# Fitting a nanobody to a DUF3846 domain-containing protein

The surface this nanobody covers on its target, a DUF3846 domain-containing protein from Streptomyces, is mostly helical, with parts of a strand and loops alongside. It offers nonpolar side chains and exposed backbone. Every structure and outcome here is computed, with no affinity measurement behind it.

The target sequence: MPATNLALVIRPDASFDVIDWPEEMRSTLYTLYTALRCDHVDVVDVSPELSMWLDGSGITIGVPIDVPATKLYAVANGRAHQFYYGTVVITGGVDRHGDTIGLTREQCEMVLGMIGIEIPEIPHQHTK

The starting nanobody: EVQLVESGGGLVQAGGSLRLSCVASGITLYSRAMAWYRQPPGNERDWVATIYRTMTFYADSVKGRFTVSRDNAKNTLYLQMNSLEPEDTATYYCWDFKTDIWGQGTLVTVSS

Here is the predicted structure of the unmutated complex.
Amino acid sequence: MPATNLALVIRPDASFDVIDWPEEMRSTLYTLYTALRCDHVDVVDVSPELSMWLDGSGITIGVPIDVPATKLYAVANGRAHQFYYGTVVITGGVDRHGDTIGLTREQCEMVLGMIGIEIPEIPHQHTK
Amino acid sequence: EVQLVESGGGLVQAGGSLRLSCVASGITLYSRAMAWYRQPPGNERDWVATIYRTMTFYADSVKGRFTVSRDNAKNTLYLQMNSLEPEDTATYYCWDFKTDIWGQGTLVTVSS
């Protein structure tokens, strides 16, 4: 069974980082707080196998839309009822104990591929 | 020149099954997020399922009854529809997320 030891940080500018998802569940909140630069988190179920974590403050004023994250939700659910703002972290789902698991390498590659399908790719290709 | 051509629609009794096909040209399906949508008569298009490589996603209304799959050798996307209900009556479209190109659609009519 492939290791579920990764998470994926996705930012509004479409930059990303692959980070370690800790084996110890005590460390998972610290990982999220550090990556999201917040002290409270919310979770959105993208699918049974993918969770999206974001700043739980609810503050969106001056925070850019995370188009890649919004797109990931729409691809997995056919539509997004709302925009998602700021940095997000993608993890796996939950294990049989209800604990959040990380992503496999293959899952990271798949999510990155889906995000890279993006986004009206268009203006800079046609304006050069 | 991306082209998507759906087929396999028809009239089926409630509880029956159909398999739809979407043959693609101009793209390699494995590297694409591809989706099935449906448009019931007089309604907007509704999302049905998405596939990207080995990941699949389903609308709640079809989960457990429909299966999306792909045959890479034939560059063909499939939608296996089981336990069909009259509310599944719609024109079914395949869609390429990257190019925003739709097929022409294939009509599925489920009779009670």

Numbering runs sequentially along each chain, not by an antibody scheme. Each variant is made from, and compared with, the best design so far, called the working design.

## T50I

What happens when isoleucine replaces threonine in CDR2? T50I is predicted to weaken binding greatly and is dropped. The binder's Thr50 rests against target Val75 and hydrogen-bonds to its backbone, whereas the variant cannot be placed reliably. Isoleucine is larger and lacks a hydroxyl, so crowding or a lost hydrogen bond may be responsible.

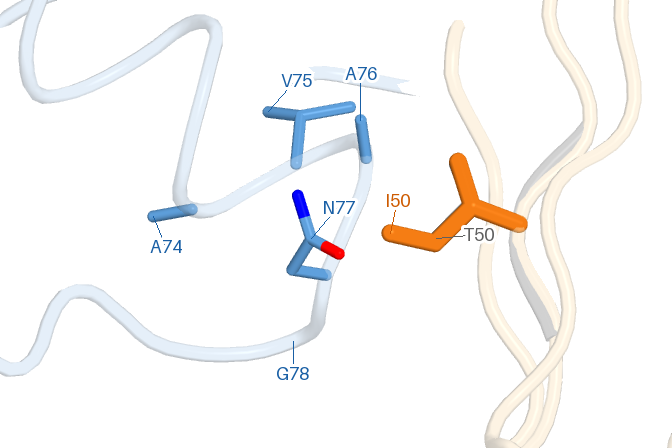
T50I laid onto the earlier pose near target Val75, with the old side chain gray, the new one orange and target residues blue. The close-ups each come from a single predicted structure, whose polar contacts are dashed; some don't hold up in repeat predictions, and the text doesn't count them.

## F57H and K98L

How do F57H in CDR2 and K98L in CDR3 fare? Predicted binding weakens sharply, and neither is kept. Binder Phe57 had covered target Ser47, Leu50, Ala76 and Met114, while binder Lys98 only grazed target Ile117. The more polar histidine may suit that largely nonpolar patch poorly, but the new pose is uncertain and either mutation could matter.

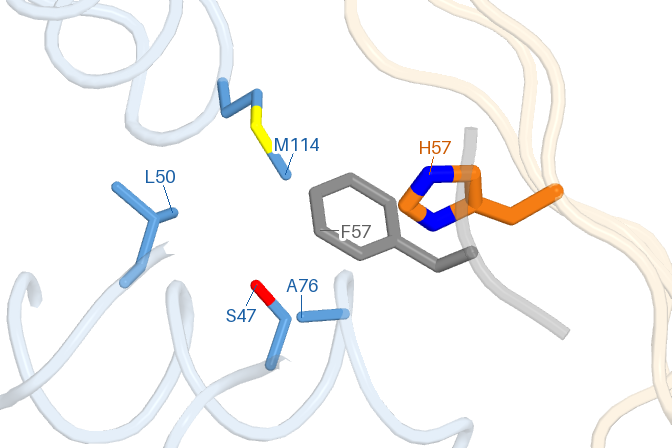
F57H beside target Ser47, Leu50, Ala76 and Met114.

## T54I and F97L

What follows from two aliphatic replacements, T54I in CDR2 and F97L in CDR3? They are predicted to weaken binding severely and are discarded. Binder Thr54 had skimmed target Glu106 and Met110, and binder Phe97 lay against target Lys71 and Val75. Losing a hydroxyl or a flat ring could alter the fit, but no dependable pose shows how.

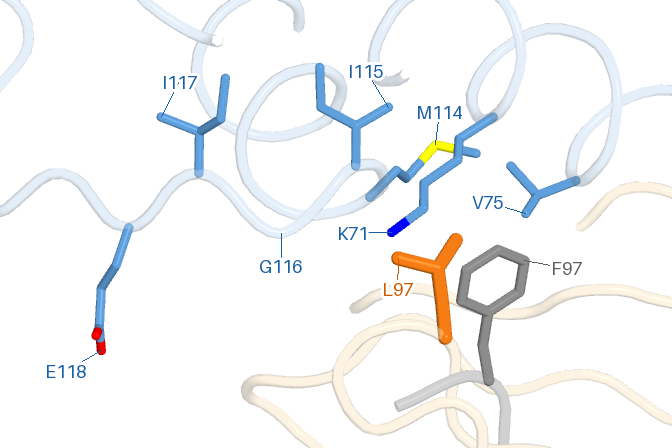
F97L with target residues including Lys71 and Val75.

## A33K and F57Q

Does pairing A33K in CDR1 with F57Q help or hurt? The pair is predicted to weaken binding greatly, so the working design stays. Lysine adds length and charge where binder Ala33 brushed target Ile117, and glutamine removes the ring beside target Leu50 and Met114. Either might explain why the variant finds no clear placement.

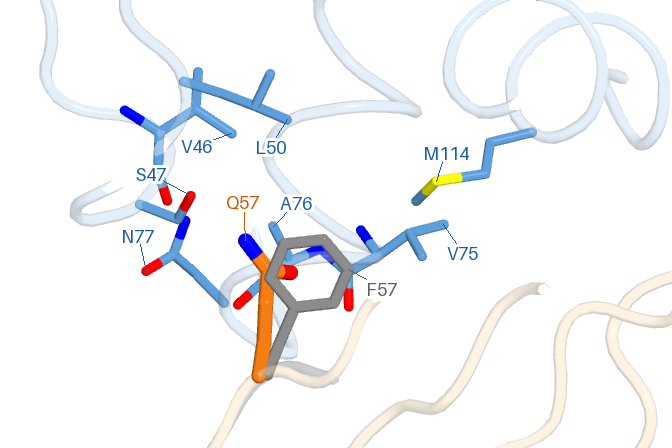
F57Q laid onto the earlier pose near target Ser47, Leu50, Ala76 and Met114.

## K98N

What does a shorter, neutral side chain do at this CDR3 position? K98N is predicted to strengthen binding and joins the working design. Like the lysine, binder Asn98 only brushes target Ile117, and binder Met55 loses its packing against target Leu50. These contacts do not explain the gain.

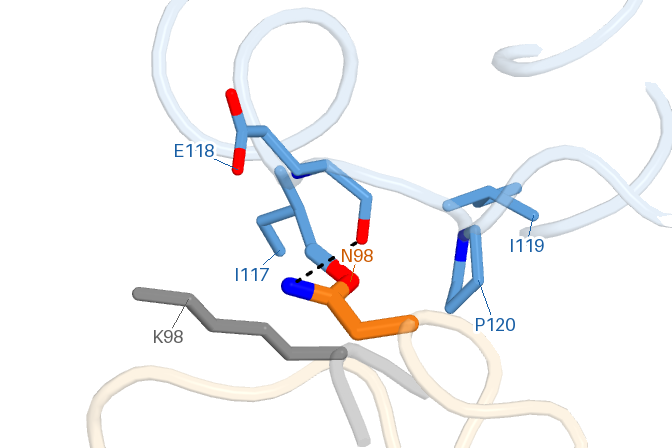
K98N beside target Ile117 through Pro120.

## Y52R and F97L

What comes of replacing two aromatic rings through Y52R and F97L? Modelled binding weakens drastically, and both are dropped. In the working design, CDR2's Tyr52 lies across target Met110, Gly113, Met114 and Ile117, while binder Phe97 meets target Ala74 and Val75. Charged arginine may suit Tyr52's nonpolar surroundings poorly, though this uncertainly placed variant cannot separate the mutations.

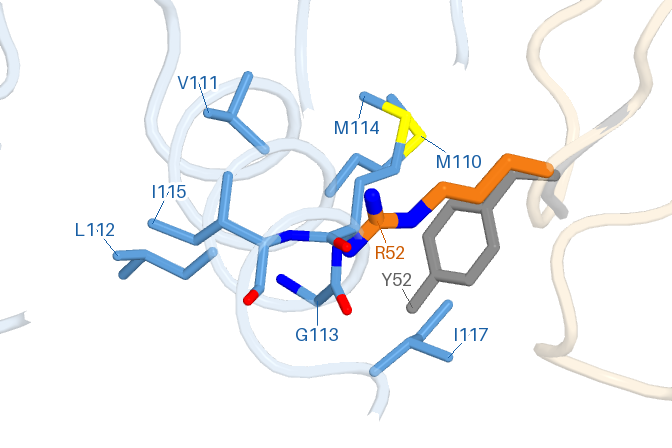
Y52R laid onto the earlier pose near target Met110, Gly113 and Met114.

## Y52L

How does leucine compare with tyrosine here? Y52L alone is predicted to weaken binding greatly, so tyrosine stays. The contacts of binder Tyr52 with the target helix give way to an unresolved pose. Target Gly113 has no side chain, probably leaving a shallow spot that a flat ring covers better than branched leucine.

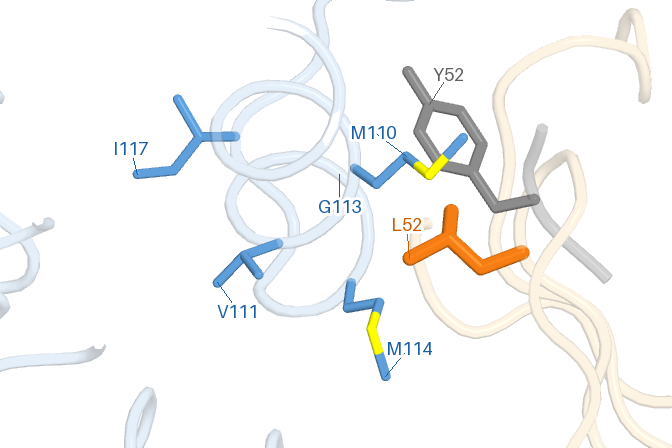
Y52L beside target Met110, Gly113, Met114 and Ile117.

## R32P and M55I

What is the effect of R32P in CDR1 with M55I in CDR2? Predicted binding becomes far weaker, and neither is retained. Binder Arg32 had no lasting target contact, while binder Met55 leaned on target Met110. Proline might distort the loop, or isoleucine might fit less readily than flexible methionine; the new placement is too uncertain to tell.

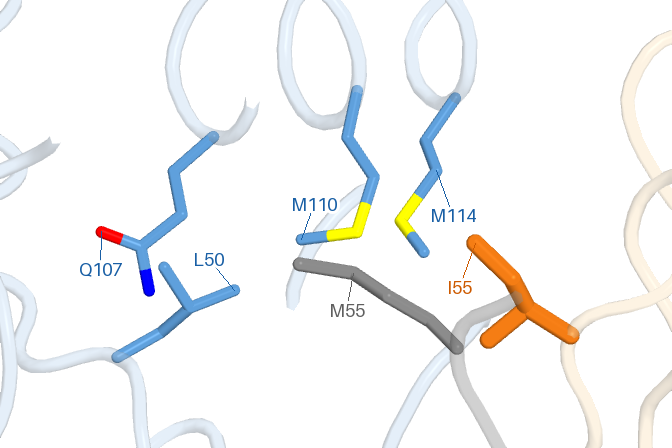
M55I with target Leu50, Gln107, Met110 and Met114.

## Y52L and T54L

What if Y52L comes with a neighboring leucine, T54L? This variant is predicted to weaken binding sharply and is set aside. Binder Thr54 had only light contact with target Glu106 and Met110. No convincing pose emerges, so extra nonpolar bulk there apparently cannot make up for the missing ring.

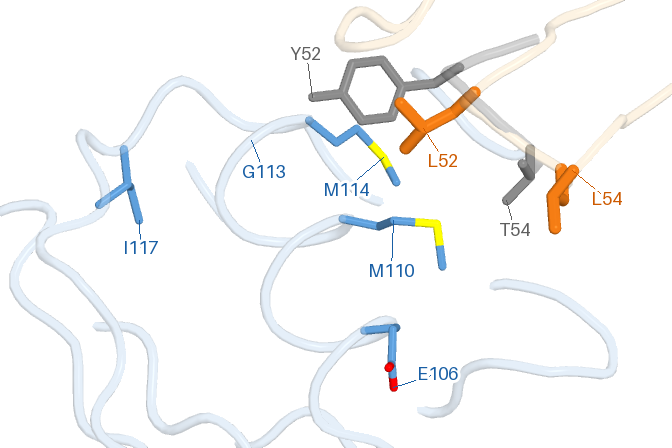
Y52L and T54L near target Glu106, Met110, Gly113 and Met114.

## Y52Q and F57W

How does CDR2 respond when Y52Q removes one ring and F57W enlarges another? Binding is predicted to weaken greatly, and both are rejected. Binder Tyr52 and Phe57 had shared target Met114, but the variant has no reliable placement. Losing tyrosine may be enough to explain this, leaving tryptophan's own effect unknown.

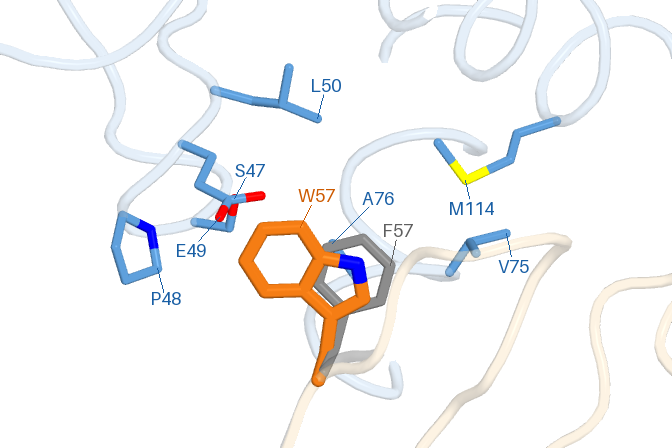
F57W laid onto the earlier pose near target Ser47, Ala76 and Met114.

## F97Y and N98D

What do F97Y and N98D, adding a hydroxyl and a negative charge, do in CDR3? Predicted binding is about unchanged, and the working design stands. Binder Tyr97 keeps target Val75 but loses Ala74, while the faint contact at binder position 98 moves from target Ile117 to Lys71. Binder Met55 gains target Met114. This region seems to tolerate some added polarity.

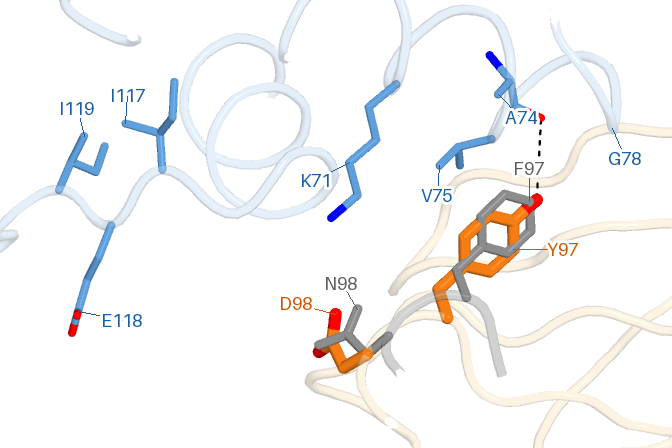
F97Y and N98D near target Lys71, Ala74, Val75 and Ile117.

## T99N

What about exchanging one polar CDR3 residue for another? T99N leaves predicted binding essentially level and is not carried forward. Neither side chain steadily engages the target, which may explain the tolerance. Binder Met55 gains target Met114 and binder Phe57 gains target Leu50, without evident benefit.

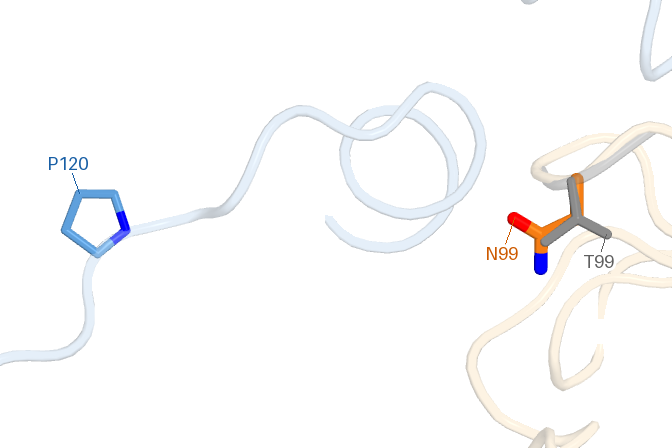
T99N with target Pro120.

## R32N and D100E

Where do R32N in CDR1 and D100E in CDR3 lead? Together they are predicted to strengthen binding, and both enter the working design. Binder position 32 still lacks a steady contact, and binder Glu100 loses the aspartate's slight touch on target Gln125.

The pose shifts, and the binder's Tyr37, Met55 and Phe57 gain packing against the target's Gly78, Met114 and Leu50, respectively. The benefit may therefore be indirect, and neither mutation can be credited alone.

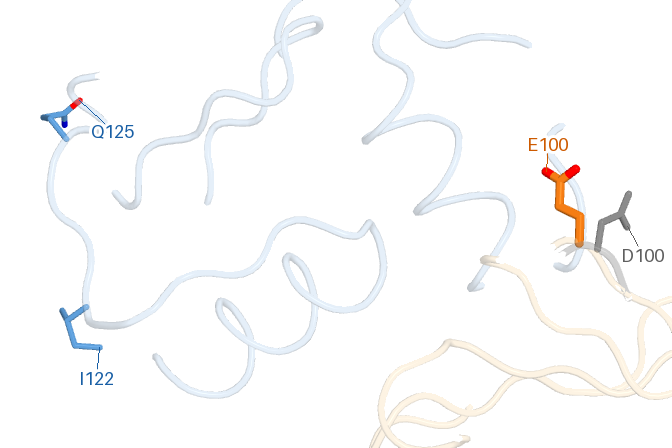
D100E with target Ile122 and Gln125.

## T50W and Y52H

How do the new rings of T50W and Y52H suit CDR2? They are predicted to weaken binding severely and are left behind. Tryptophan may crowd the spot where binder Thr50 bonded to the backbone of target Val75. Histidine may cover target Met110, Gly113 and Met114 less well than tyrosine. The pose is too doubtful to distinguish these possibilities.

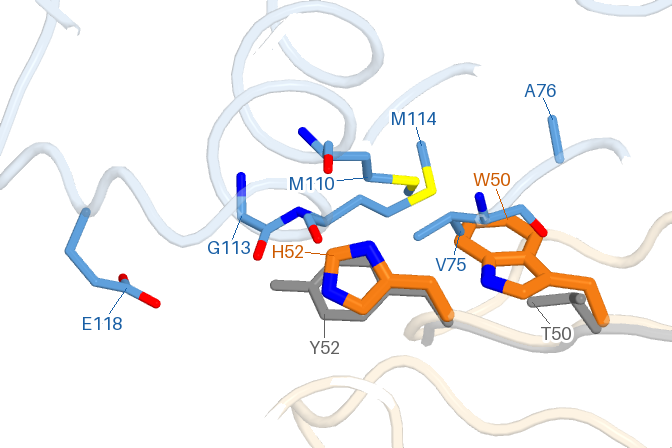
T50W and Y52H laid onto the earlier pose near target Val75, Met110 and Met114.

## Y52V and R53K

What results from Y52V with the charge-preserving R53K? Computed binding weakens greatly, so neither stays. Binder Arg53 had merely grazed target Glu118, while binder Tyr52 covered the helix around target Gly113. Valine's short reach plausibly explains the unsettled pose, although lysine may contribute.

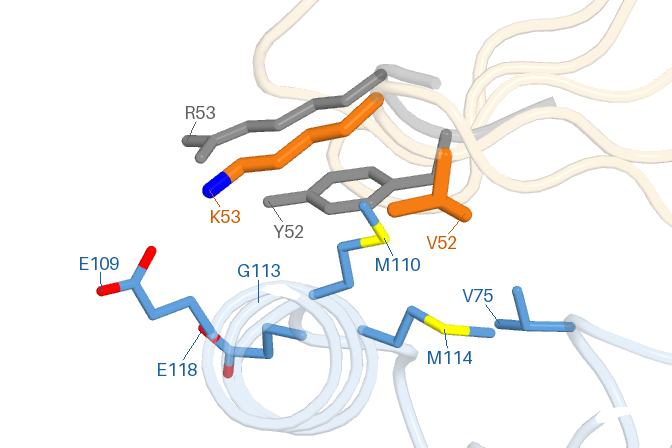
Y52V and R53K near target Met110, Gly113, Met114 and Glu118.

## Y52D

How does an acidic residue fare at this position? Y52D is predicted to weaken binding drastically and is discarded. No trustworthy pose replaces the packing of binder Tyr52 against target Met110, Gly113 and Met114. Aspartate offers little nonpolar surface, and burying its charge there would probably be costly.

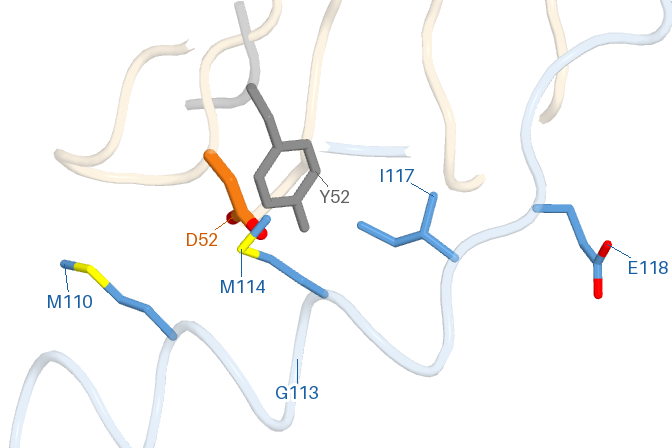
Y52D beside target Met110, Gly113 and Met114.

## F97E

And how does an acidic residue fare in place of CDR3's phenylalanine? F97E is predicted to strengthen binding and becomes part of the working design. The pose shifts, and binder position 97 leaves target Ala74 and Val75 to pack against Ile117, perhaps through glutamate's methylene groups.

Binder Ala33 moves from target Val75 to Ile117, which binder Tyr52 also reaches. In the framework, Tyr37 trades its hydrogen bond and packing at target Gly78 for contact with target Pro120. The gain may reflect this rearrangement more than the charge itself.

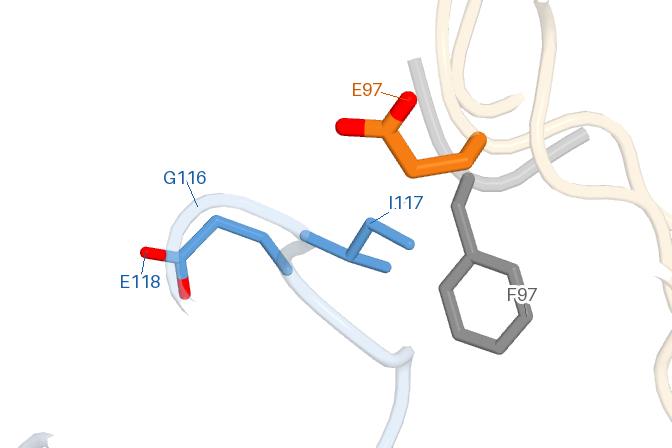
F97E near target Gly116, Ile117 and Glu118, with the old binder laid onto the new pose.

## A33N and E97W

What happens when A33N adds an amide and E97W a large ring? The pair is predicted to strengthen binding, and the working design takes both. As the pose shifts again, both positions leave target Ile117. Binder Asn33 packs against target Val75 and hydrogen-bonds to the backbone of target Met114, while binder Trp97 spans target Ala74, Val75 and Gly78.

Binder Tyr37 regains its hydrogen bond to the backbone of target Gly78, and binder Thr50 its backbone bond and packing at target Val75. Binder Tyr37 and Trp95 release target Pro120, and binder Tyr52 releases target Ile117. Broad packing and backbone bonds plausibly outweigh those losses, though each mutation's share is unknown.

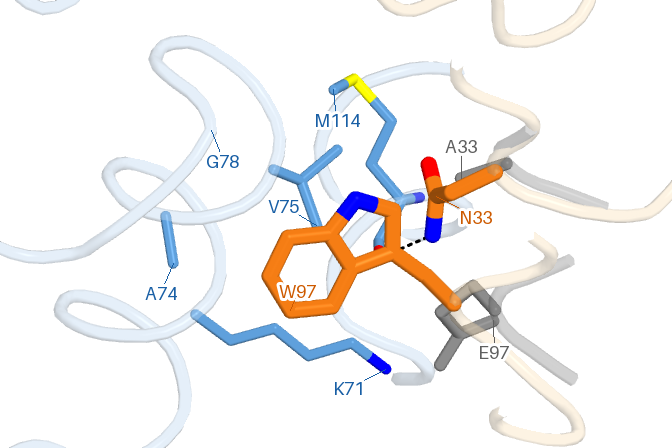
E97W and A33N near target Ala74, Val75, Gly78 and Met114, with the old binder laid onto the new pose.

## T50Q and R53P

What do T50Q and R53P do together in CDR2? They are predicted to weaken binding greatly and are not adopted. Binder Thr50 had bonded to the backbone of target Val75, and binder Arg53 rested on target Met110. Glutamine may be too long, or proline may strain the loop, but the variant's position remains unclear.

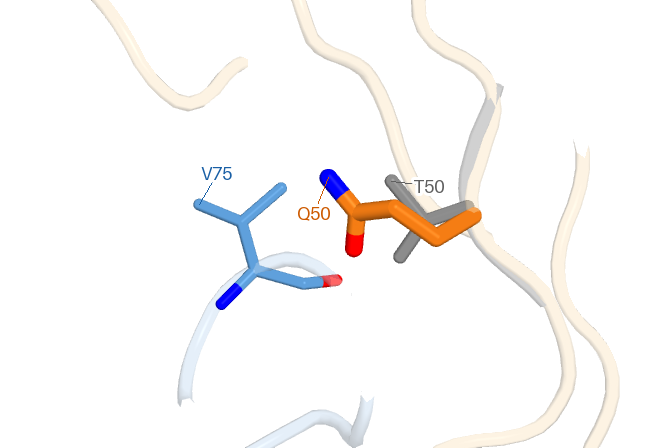
T50Q laid onto the earlier pose beside target Val75.

## The design with R32N, A33N, F97W, K98N and D100E

The best design overall carries these mutations and is predicted to bind far more strongly than the starting nanobody, with a confidently modelled interface.

Its sequence: EVQLVESGGGLVQAGGSLRLSCVASGITLYSNNMAWYRQPPGNERDWVATIYRTMTFYADSVKGRFTVSRDNAKNTLYLQMNSLEPEDTATYYCWDWNTEIWGQGTLVTVSS

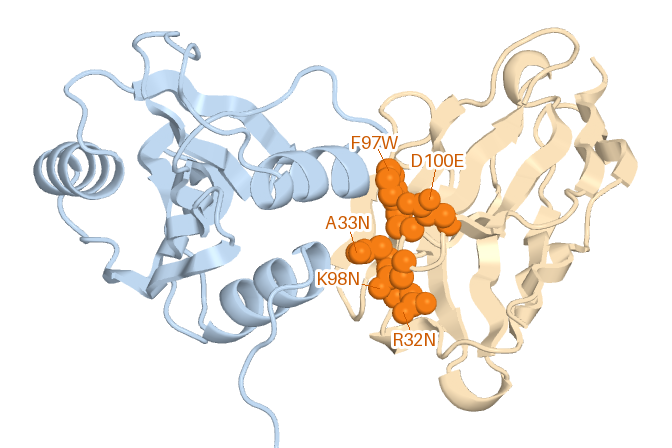
The whole final complex, with the target pale blue, the binder pale orange and side chains that differ from the start as orange spheres.

The predictions favor a binder that covers the target's nonpolar helices and hydrogen-bonds to exposed backbone. Single mutations most clearly support the binder's small, hydroxyl-bearing Thr50 at target Val75 and its aromatic Tyr52 over target Met110, Gly113 and Met114. Binder Arg53 and Met55 lay long side chains against target Met110, and binder Phe57 sets a ring by target Leu50 and Met114, though none of these is mutated alone. The untested framework residues Tyr37 and Trp47 meet the target around Gly78.

The favored design also pairs an amide at binder position 33, reaching the backbone of target Met114, with a broad ring at binder position 97. That position is adaptable, since glutamate is predicted to improve on phenylalanine in a shifted pose. Binder positions 32, 98 and 100 accept polar replacements with little direct contact. Above all, the predictions argue against enlarging the binder's Thr50 or replacing its Tyr52, and they suggest caution with Phe57 and with prolines in the binding loops.